The target is YwnA, a helix-turn-helix transcriptional regulator. The site is a largely helical surface near its C-terminus, joined by a short stretch from the middle of the chain, and the binder is an antibody Fv.

Target sequence: MRTDSKLSRMLHVLLHMARNNKTYTSDEIAQMLSTNPVVIRRTMAGLKKAGFIHSEKGPKGGWSLVEDLSKITLFDIYNAVGEPTIFAMGNERVNPDCAVERVVNAALDDAMNQAQTILLTQLKATTLADLALGFDQICTQESFK

Starting design: VH: QVQLQESGPGLVKPSETLSLTCTVSGFDVDHSRLHWVRQAPGKGLEWLGVILSGELTFYNTPFTSRLTISVDTSKNQFSLKLSSVTAADTAVYYCARTDIFGSFHWGQGTLVTVSS VL: EIVLTQSPDFQSVTPKEKVTITCRASQSVNSYLHWYQQKPDQSPKLLIKHAPILESGIPSRFSGSGSGTDFTLTINSLEAEDAATYYCQQSSSIPYTFGQGTKLEIK

This is the structural model for those sequences.
Amino acid sequence: MRTDSKLSRMLHVLLHMARNNKTYTSDEIAQMLSTNPVVIRRTMAGLKKAGFIHSEKGPKGGWSLVEDLSKITLFDIYNAVGEPTIFAMGNERVNPDCAVERVVNAALDDAMNQAQTILLTQLKATTLADLALGFDQICTQESFK
Amino acid sequence: QVQLQESGPGLVKPSETLSLTCTVSGFDVDHSRLHWVRQAPGKGLEWLGVILSGELTFYNTPFTSRLTISVDTSKNQFSLKLSSVTAADTAVYYCARTDIFGSFHWGQGTLVTVSS
Amino acid sequence: EIVLTQSPDFQSVTPKEKVTITCRASQSVNSYLHWYQQKPDQSPKLLIKHAPILESGIPSRFSGSGSGTDFTLTINSLEAEDAATYYCQQSSSIPYTFGQGTKLEIK
């Protein structure tokens, strides 16, 4: 999994919001993720539409969590960010007119679908509360060093 | 606070089905990774299987034909059924939940004896 | 399947001494290795998770180190209550597996 995936970026933002329990501006989030605020506003729109974050207007406005973290799964976040493709294997088409290539493509598609189903089920098994606790535990351990 | 408690019969006859229930609190069974682990008397720990989100199961290879793990979301419980038991299945059975690192939070354990 | 081999199988030690228990994995588990303490007639108790992370409520005399295939549980200044069997466990891949255990007795 690459660090700049849409799901991974959203989880980073949400973990920081949960740990610090505060409102973050799009500029602050963009700086955290080394991207621009337009990308952040677009990405956060999915989470707001799903009801997992709130936006506030004004000089001290921004984004904040609005939901009980123990009821939000990572699968909910995956859906809210538009169900991005998790795996990228091979091209969209290789050669549809070759029987050998059609059989190979079918097997690769089947393997990717099975792997994706397992991964998405794992996302249902983890809440934002679980992830925030693990993040805090790592941060606490590193403070001791 | 996360808590897990096993319940079920302490004695099971050979060839019958061992059936245990784990009652949990502090988390939802359909948003968790829930495991069964056993320990024969005087022996080490043996991982039996896991159920993810109440939907997907993985069983340790020796148990794939005999083991069923399932959930009851209305009671916030999950269960183990192990068919065709023998004396070799005598053990303390633990239910457990894993955190994101895969470390176990254990139930108290229940001894099941397989004997005529 | 990843085999975890602990060393030693048994150790009799003097109070206040330093104890080191090792766990070797048959292939890399990265940092997905955890340590448990088990006393007779009790369930295992989590001590250390994800290689070095000390579980809340566990005394600071316990520490964990390592990554990949070689891991160590250390008990600094052993206390009588530390007499128990210690297990390592990996969660890098299914099936999850446990080491065979290290029984620690106090002289």
């Amino acid at each position: 999994m690459r660090t700049d995936s849409k799901l991974s970026r959203m989880l980073h933002v949400l973990l920081h919001m949960a740990r610090n329990n505060k409102t973050y501006t799009s500029d602050e989030i963009a700086q955290m993720l080394s991207t621009n605020p337009v990308v952040i506003r677009r990405t956060m729109a999915g989470l707001k539409k799903a009801g997992f974050i709130h936006s506030e207007k004004g000089p001290k406005g921004g984004w904040s969590l609005v939901e009980d973290l123990s009821k939000i799964t990572l699968f909910d976040i995956y859906n809210a960010v538009g169900e991005p493709t998790i795996f990228a294997m091979g091209n969209e088409r290789v050669n549809p007119d070759c029987a050998v290539e059609r059989v190979v493509n079918a097997a690769l598609d089947d393997a990717m679908n099975q792997a994706q189903t397992i991964l998405l089920t794992q996302l249902k098994a983890t809440t934002l509360a679980d992830l925030a606790l693990g993040f805090d535990q790592i941060c606490t351990q590193e403070s001791f060093k | 606070q996360v808590q897990l408690q096993e319940s079920g019969p302490g004695l099971v006859k050979p060839s019958e089905t061992l059936s245990l229930t784990c009652t949990v609190s502090g988390f939802d069974v359909d948003h968790s990774r829930l495991h069964w682990v056993r320990q024969a008397p005087g022996k080490g720990l043996e991982w039996l299987g896991v159920i993810l989100s109440g939907e997907l199961t993985f069983y340790n290879t020796p148990f794939t034909s005999r083991l069923t793990i399932s959930v009851d979301t209305s009671k916030n419980q999950f269960s183990l059924k192990l068919s065709s038991v023998t004396a070799a299945d005598t053990a303390v059975y633990y239910c457990a939940r894993t955190d994101i690192f895969g470390s176990f939070h254990w139930g108290q354990g229940t001894l099941v004896t397989v004997s005529s | 399947e990843i085999v975890l081999t602990q060393s030693p199988d048994f150790q009799s030690v003097t109070p206040k001494e330093k104890v080191t228990i090792t766990c070797r994995a048959s292939q890399s588990v990265n940092s997905y290795l955890h340590w448990y303490q088990q006393k007779p007639d009790q369930s295992p108790k989590l001590l250390i998770k994800h290689a070095p992370i000390l579980e809340s409520g566990i005394p600071s005399r316990f520490s964990g180190s390592g990554s990949g295939t070689d891991f160590t549980l250390t008990i600094n200044s052993l206390e009588a209550e530390d007499a128990a069997t210690y297990y390592c466990q990996q969660s890098s891949s299914i099936p999850y597996t446990f080491g065979q255990g290290t029984k620690l007795e106090i002289k």

HC and LC mark the antibody's heavy and light chains, each numbered sequentially. Every structure here, and every gain, loss or tie in binding, is a computed estimate rather than a measurement.

## Variant 1: HC H31N

Problem: HC His31, in CDR-H1, rests against target Thr73. What does H31N do to affinity?

Solution: It sharply reduces predicted affinity, so the starting design stays. No reliable bound arrangement emerges. Asparagine may be too short to fill histidine's place, but there are no contacts to confirm that.

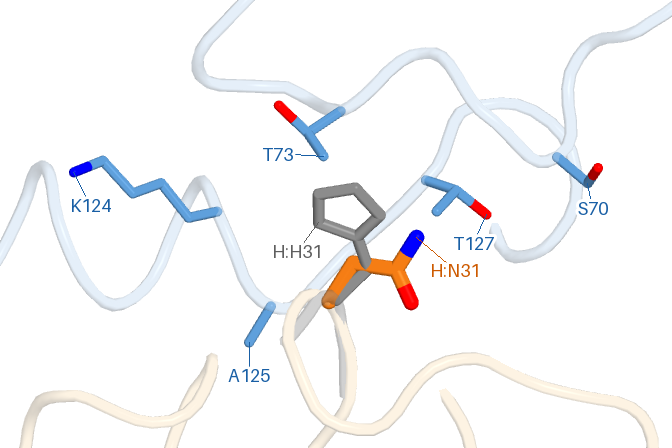
HC H31N, with the old side chain gray, the new one orange, and target Ser70, Thr73, Lys124, Ala125 and Thr127 blue. The close-ups each come from a single predicted structure, whose polar contacts are dashed; the description keeps to bonds found in a majority of the models.

## Variant 2: HC R33T/S53T

Problem: HC Arg33, in CDR-H1, hydrogen-bonds to target Thr126. HC Ser53, in CDR-H2, bonds to the target's Thr121 backbone and touches its Lys124. Is R33T/S53T a keep, a cut, or indifferent?

Solution: Cut; predicted binding is far worse. The complex cannot be modelled with confidence, and either replacement could be responsible.

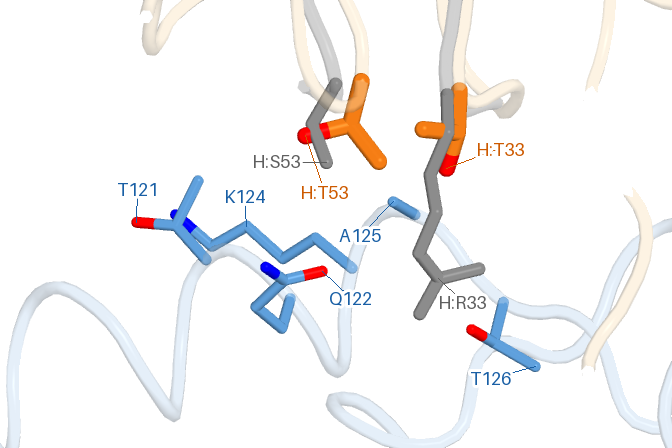
HC R33T/S53T overlaid on the earlier design's pose, with target Thr121, Gln122, Lys124, Ala125 and Thr126.

## Variant 3: HC L52I/D99T

Problem: HC Leu52, in CDR-H2, lies against target Gln122, while HC Asp99, in CDR-H3, has no lasting target contact. Does binding go down with L52I/D99T?

Solution: No, predicted binding goes up, making this the best design so far. HC Ile52 still meets Gln122, HC Thr99 finds no steady partner, and LC Leu54 gains a backbone hydrogen bond to target Gln141. Isoleucine may fit better, but the two effects cannot be separated.

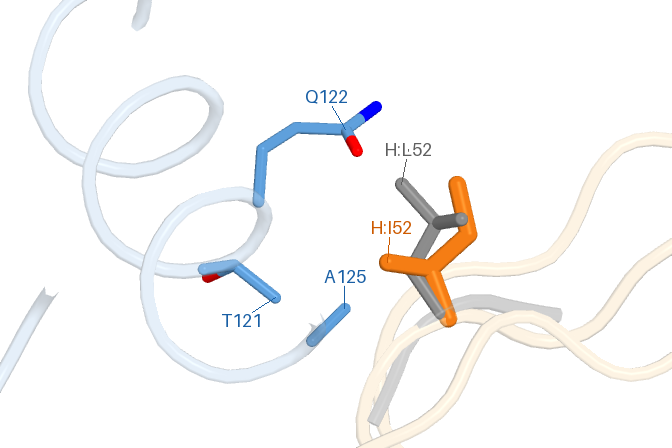
HC L52I beside target Thr121, Gln122 and Ala125.

## Variant 4: HC H31K

Problem: HC His31 touches target Thr73. Is H31K better, worse, or the same as the best design so far?

Solution: Better in the prediction, and it carries forward. HC Lys31 spans target Lys71, Thr73 and Thr127, suggesting that a long, flexible side chain covers this patch more fully. HC Asp28 also gains packing against Lys71, and HC Ser53 trades a hydrogen bond to target Ala125's backbone for packing against that residue.

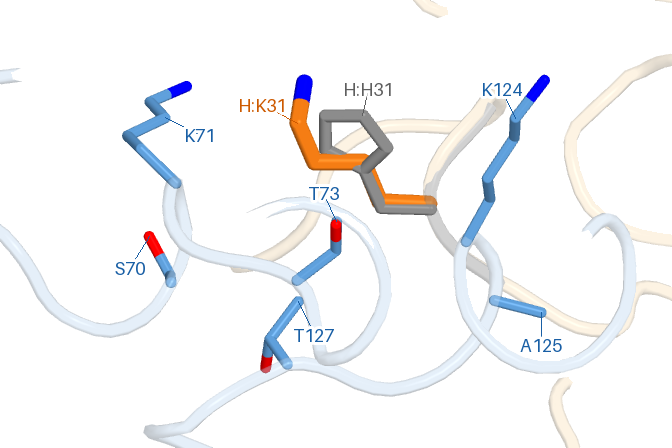
HC H31K near target Lys71, Thr73 and Thr127.

## Variant 5: HC S53A/T99D

Problem: HC Ser53 bonds to the target's Thr121 backbone and touches its Lys124 and Ala125. HC Thr99 has no steady target partner. What's the verdict on S53A/T99D?

Solution: Favorable: predicted binding is stronger, and both replacements stay. HC Ala53 keeps the packing without the hydrogen bond, and the restored HC Asp99 makes no lasting contact. A small nonpolar group may suit position 53, though neither change is tested alone.

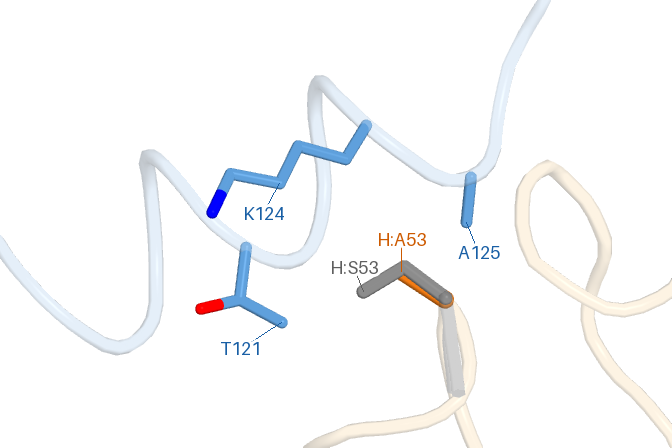
HC S53A beside target Thr121, Lys124 and Ala125.

## Variant 6: HC S32R

Problem: HC Ser32, in CDR-H1, only grazes target Ala125. How does S32R affect affinity?

Solution: It lowers predicted affinity, so serine stays. HC Arg32 forms a salt bridge with target Asp130, but HC Arg97 loses its own, and HC Lys31 loses touch with target Lys71. The new arginine seems to displace a better-placed partner.

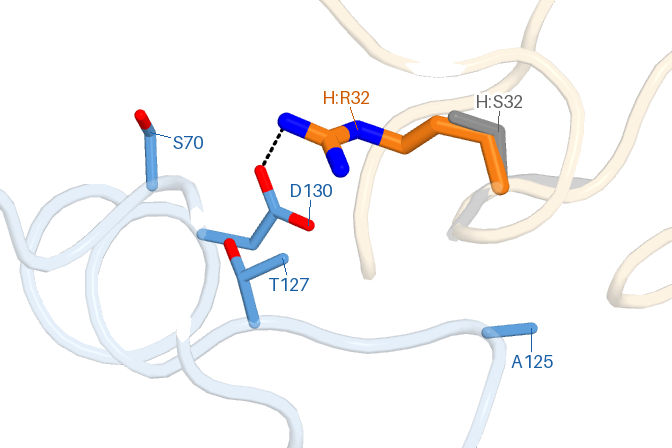
HC S32R with target Ser70, Ala125, Thr127 and Asp130.

## Variant 7: LC P52S

Problem: LC Pro52, in CDR-L2, brushes target Gln141. What's the call on P52S: keep, cut, or indifferent?

Solution: Indifferent; computed binding is about flat, and proline remains. LC Ser52 makes a backbone hydrogen bond to Gln141, which may do little more than replace a bond to water.

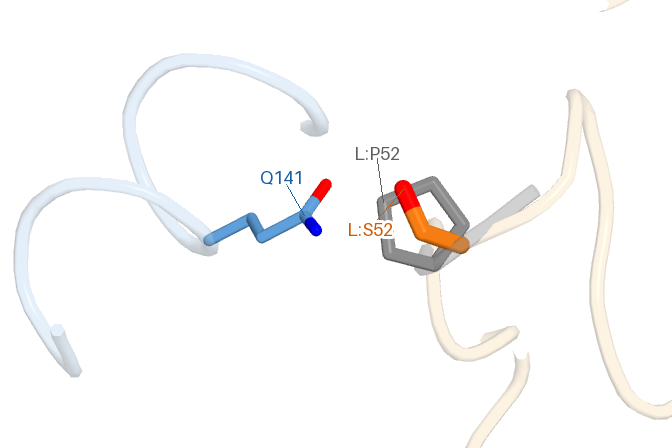
LC P52S beside target Gln141.

## Variant 8: HC D28E/I100V

Problem: HC Asp28, in CDR-H1, forms a salt bridge with target Lys71. HC Ile100, in CDR-H3, sits against target Asp130, Leu131 and Gly134. Does D28E/I100V weaken binding?

Solution: No, predicted binding holds roughly steady, and the pair is not adopted. HC Glu28 keeps the bridge, and HC Val100 gives up only Gly134. HC Lys31 gains a hydrogen bond to the target's Lys71 backbone but loses its Thr127 contact. Both replacements preserve side-chain character, which probably explains the tie.

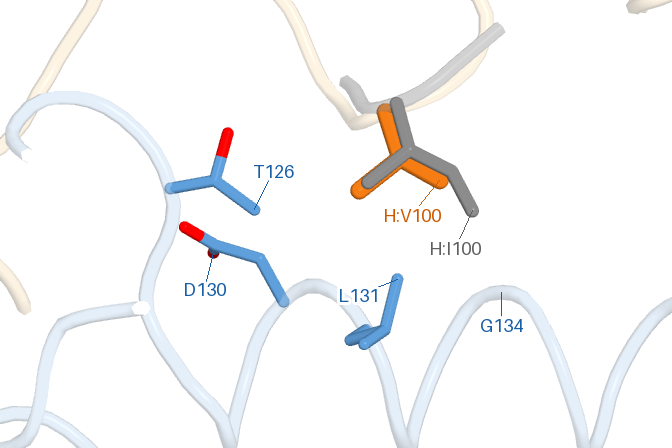
HC I100V with target Thr126, Asp130, Leu131 and Gly134.

## Variant 9: HC L56I/F101Q

Problem: HC Leu56, in CDR-H2, touches target Ile118, and HC Phe101, in CDR-H3, covers target Gly134 and Ile138. How does L56I/F101Q compare with the best design so far?

Solution: It is predicted to bind worse and is dropped. HC Ile56 adds target Thr121 and LC Leu54 gains a backbone bond to target Gln141, but HC Gln101 hardly reaches Ile138. HC Glu55 loses Thr121, and HC Ile100 loses Gly134. Removing the ring from a nonpolar patch is a plausible cause, though it is not isolated.

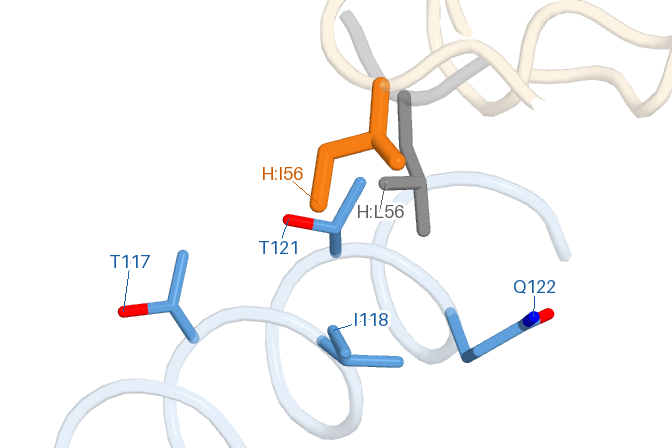
HC L56I with target Thr117, Ile118, Thr121 and Gln122.

## Variant 10: HC I52V

Problem: HC Ile52 leans on target Gln122. What's the binding verdict on I52V?

Solution: Indifferent: no real change is predicted, so isoleucine stays. HC Val52 touches target Thr121 and Gln122, suggesting that isoleucine's extra carbon is dispensable.

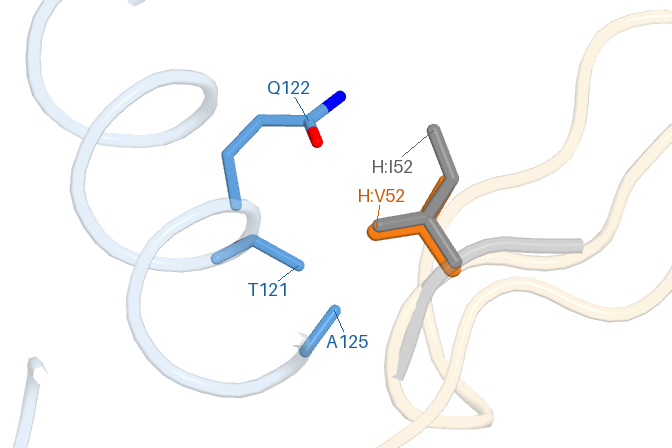
HC I52V beside target Thr121, Gln122 and Ala125.

## Variant 11: LC P52Q

Problem: LC Pro52 makes only glancing contact with target Gln141. What does P52Q do to affinity?

Solution: It leaves predicted affinity essentially alone and is not kept. LC Gln52 also just skims Gln141. With serine equally neutral, this position appears peripheral.

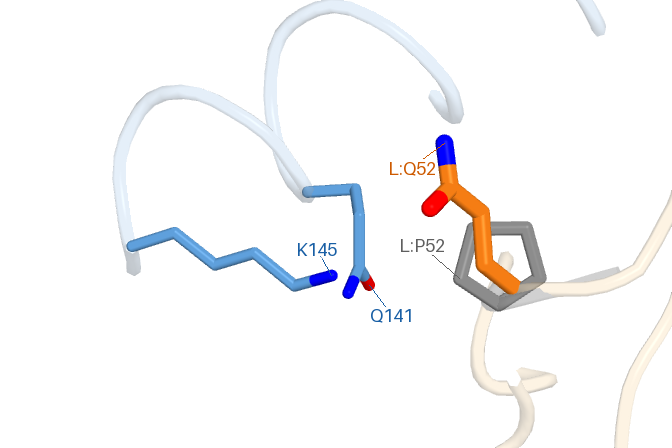
LC P52Q with target Gln141 and Lys145.

## Variant 12: HC R33L/E55T

Problem: HC Arg33 hydrogen-bonds to target Gln122 and Thr126 and to the Gln122 and Ala125 backbones. HC Glu55, in CDR-H2, touches target Thr121 and forms a salt bridge with target Lys124. Keep R33L/E55T, cut it, or call it even?

Solution: Cut; predicted binding worsens greatly, and no dependable complex emerges. Leucine's side chain cannot hydrogen-bond and threonine has no charge, so either loss could matter. Both variants that replace HC Arg33 fare very poorly, which implicates it without proving the case.

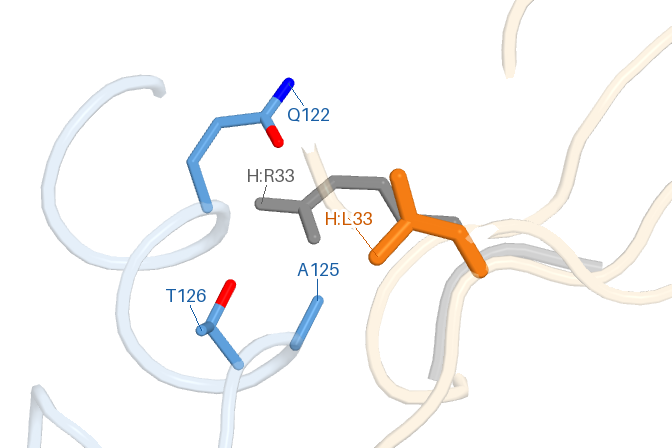
HC R33L overlaid on the earlier design's pose, with target Gln122, Ala125 and Thr126.

## Variant 13: HC K31E

Problem: HC Lys31 lies across target Lys71, Thr73 and Thr127. If we introduce K31E, does binding go down?

Solution: Yes, predicted binding drops, so lysine stays. HC Glu31 retains only Thr73. Lysine's reach may explain its advantage over histidine, asparagine and glutamate alike. Simple charge attraction does not, since target Lys71 would favor glutamate.

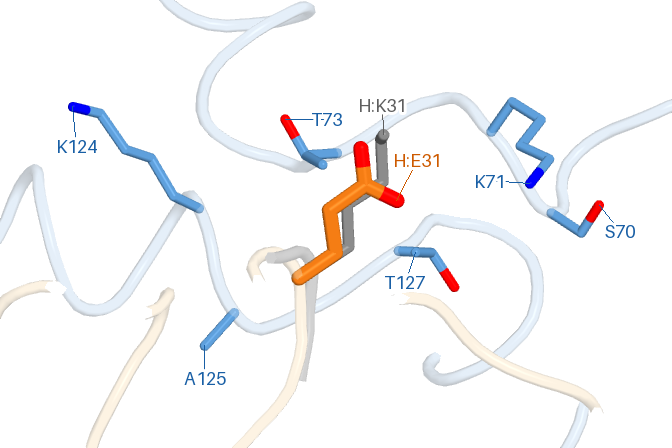
HC K31E near target Lys71, Thr73 and Thr127.

## Variant 14: HC A53V/R97M

Problem: HC Ala53 nestles against target Lys124 and Ala125, and HC Arg97, in CDR-H3, forms a salt bridge with target Asp130. Is A53V/R97M better, worse, or the same?

Solution: Far worse in the prediction, and it is discarded. The antibody has no trustworthy placement on the target. Methionine cannot form the salt bridge and valine may crowd position 53, but their shares of the loss are unknown.

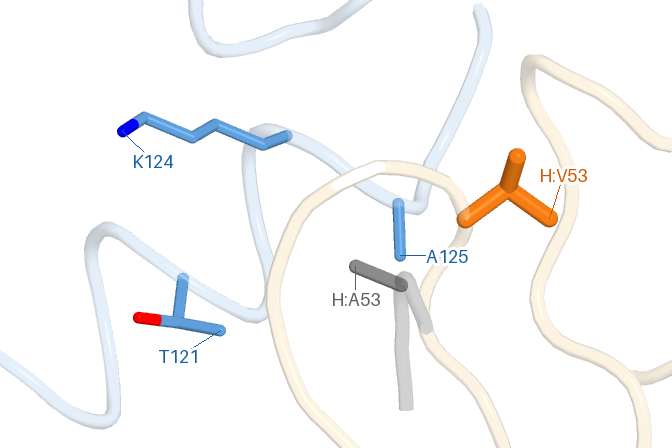
HC A53V with target Thr121, Lys124 and Ala125.

## Variant 15: HC I100P/F101R

Problem: HC Ile100 contacts target Asp130, Leu131 and Gly134, while HC Phe101 covers target Gly134 and Ile138. What's the verdict on I100P/F101R?

Solution: Unfavorable: predicted binding is weaker, and neither replacement stays. HC Pro100 meets target Thr126 and Asp130, while HC Arg101 scarcely touches Ile138. HC Phe27 picks up target Ser70, Ala129 and Asp130, but HC Lys31, HC Glu55 and LC Ile53 all lose packing. Disrupting CDR-H3's nonpolar contacts seems to shift the wider interface.

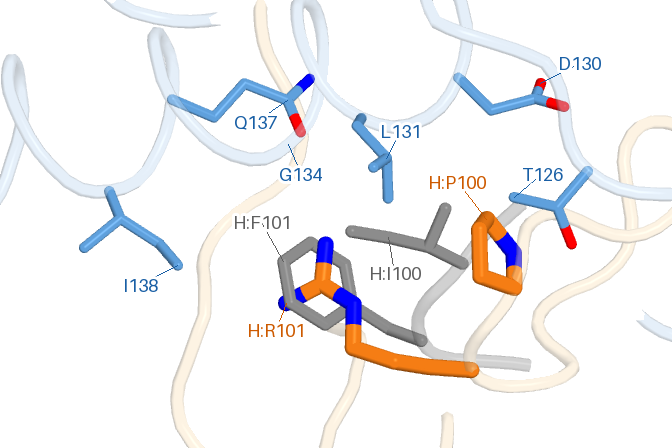
HC I100P/F101R with target Thr126, Asp130, Leu131, Gly134, Gln137 and Ile138.

## The overall best design

Variant 5 is the overall best. It differs from the start by HC H31K/L52I/S53A and is predicted to bind far better, with moderate confidence in the modelled interface.

Final design: VH: QVQLQESGPGLVKPSETLSLTCTVSGFDVDKSRLHWVRQAPGKGLEWLGVIIAGELTFYNTPFTSRLTISVDTSKNQFSLKLSSVTAADTAVYYCARTDIFGSFHWGQGTLVTVSS VL: EIVLTQSPDFQSVTPKEKVTITCRASQSVNSYLHWYQQKPDQSPKLLIKHAPILESGIPSRFSGSGSGTDFTLTINSLEAEDAATYYCQQSSSIPYTFGQGTKLEIK

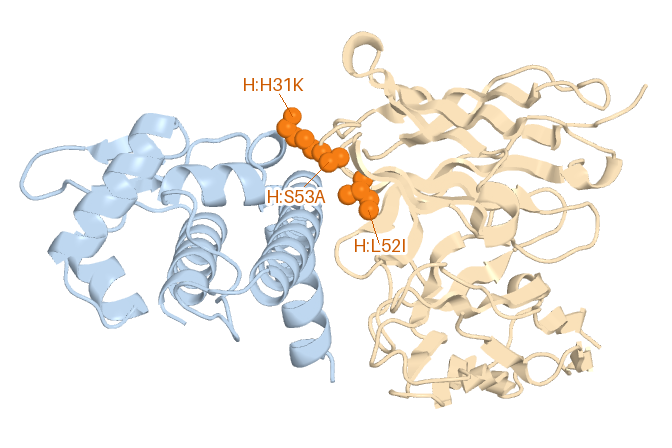
The final complex, with the target pale blue, the binder pale orange, and side chains that differ from the start as orange spheres.

## What YwnA wants from a binder

The predictions favor an interface carried mainly by the heavy chain, with LC Lys49 and Ile53 adding contacts to target Gln137 and Gln141. The clearest preference is for lysine at HC 31, stretching across target Lys71, Thr73 and Thr127.

Paired replacements give less direct support for the rest. They favor HC Arg33 for hydrogen bonds around target Gln122 and Thr126, and complementary charges elsewhere: an acid at HC 28 for target Lys71, HC Glu55 for target Lys124, and HC Arg97 for target Asp130. For packing, they favor a small alanine at HC 53, isoleucine or valine at HC 52 and 100, and phenylalanine at HC 101. LC 52 tolerates each residue tried.

The predictions argue against asparagine or glutamate at HC 31, a competing arginine at HC 32, and combinations that remove HC Arg33 or Arg97, put a branched side chain at HC 53, or make HC 101 polar.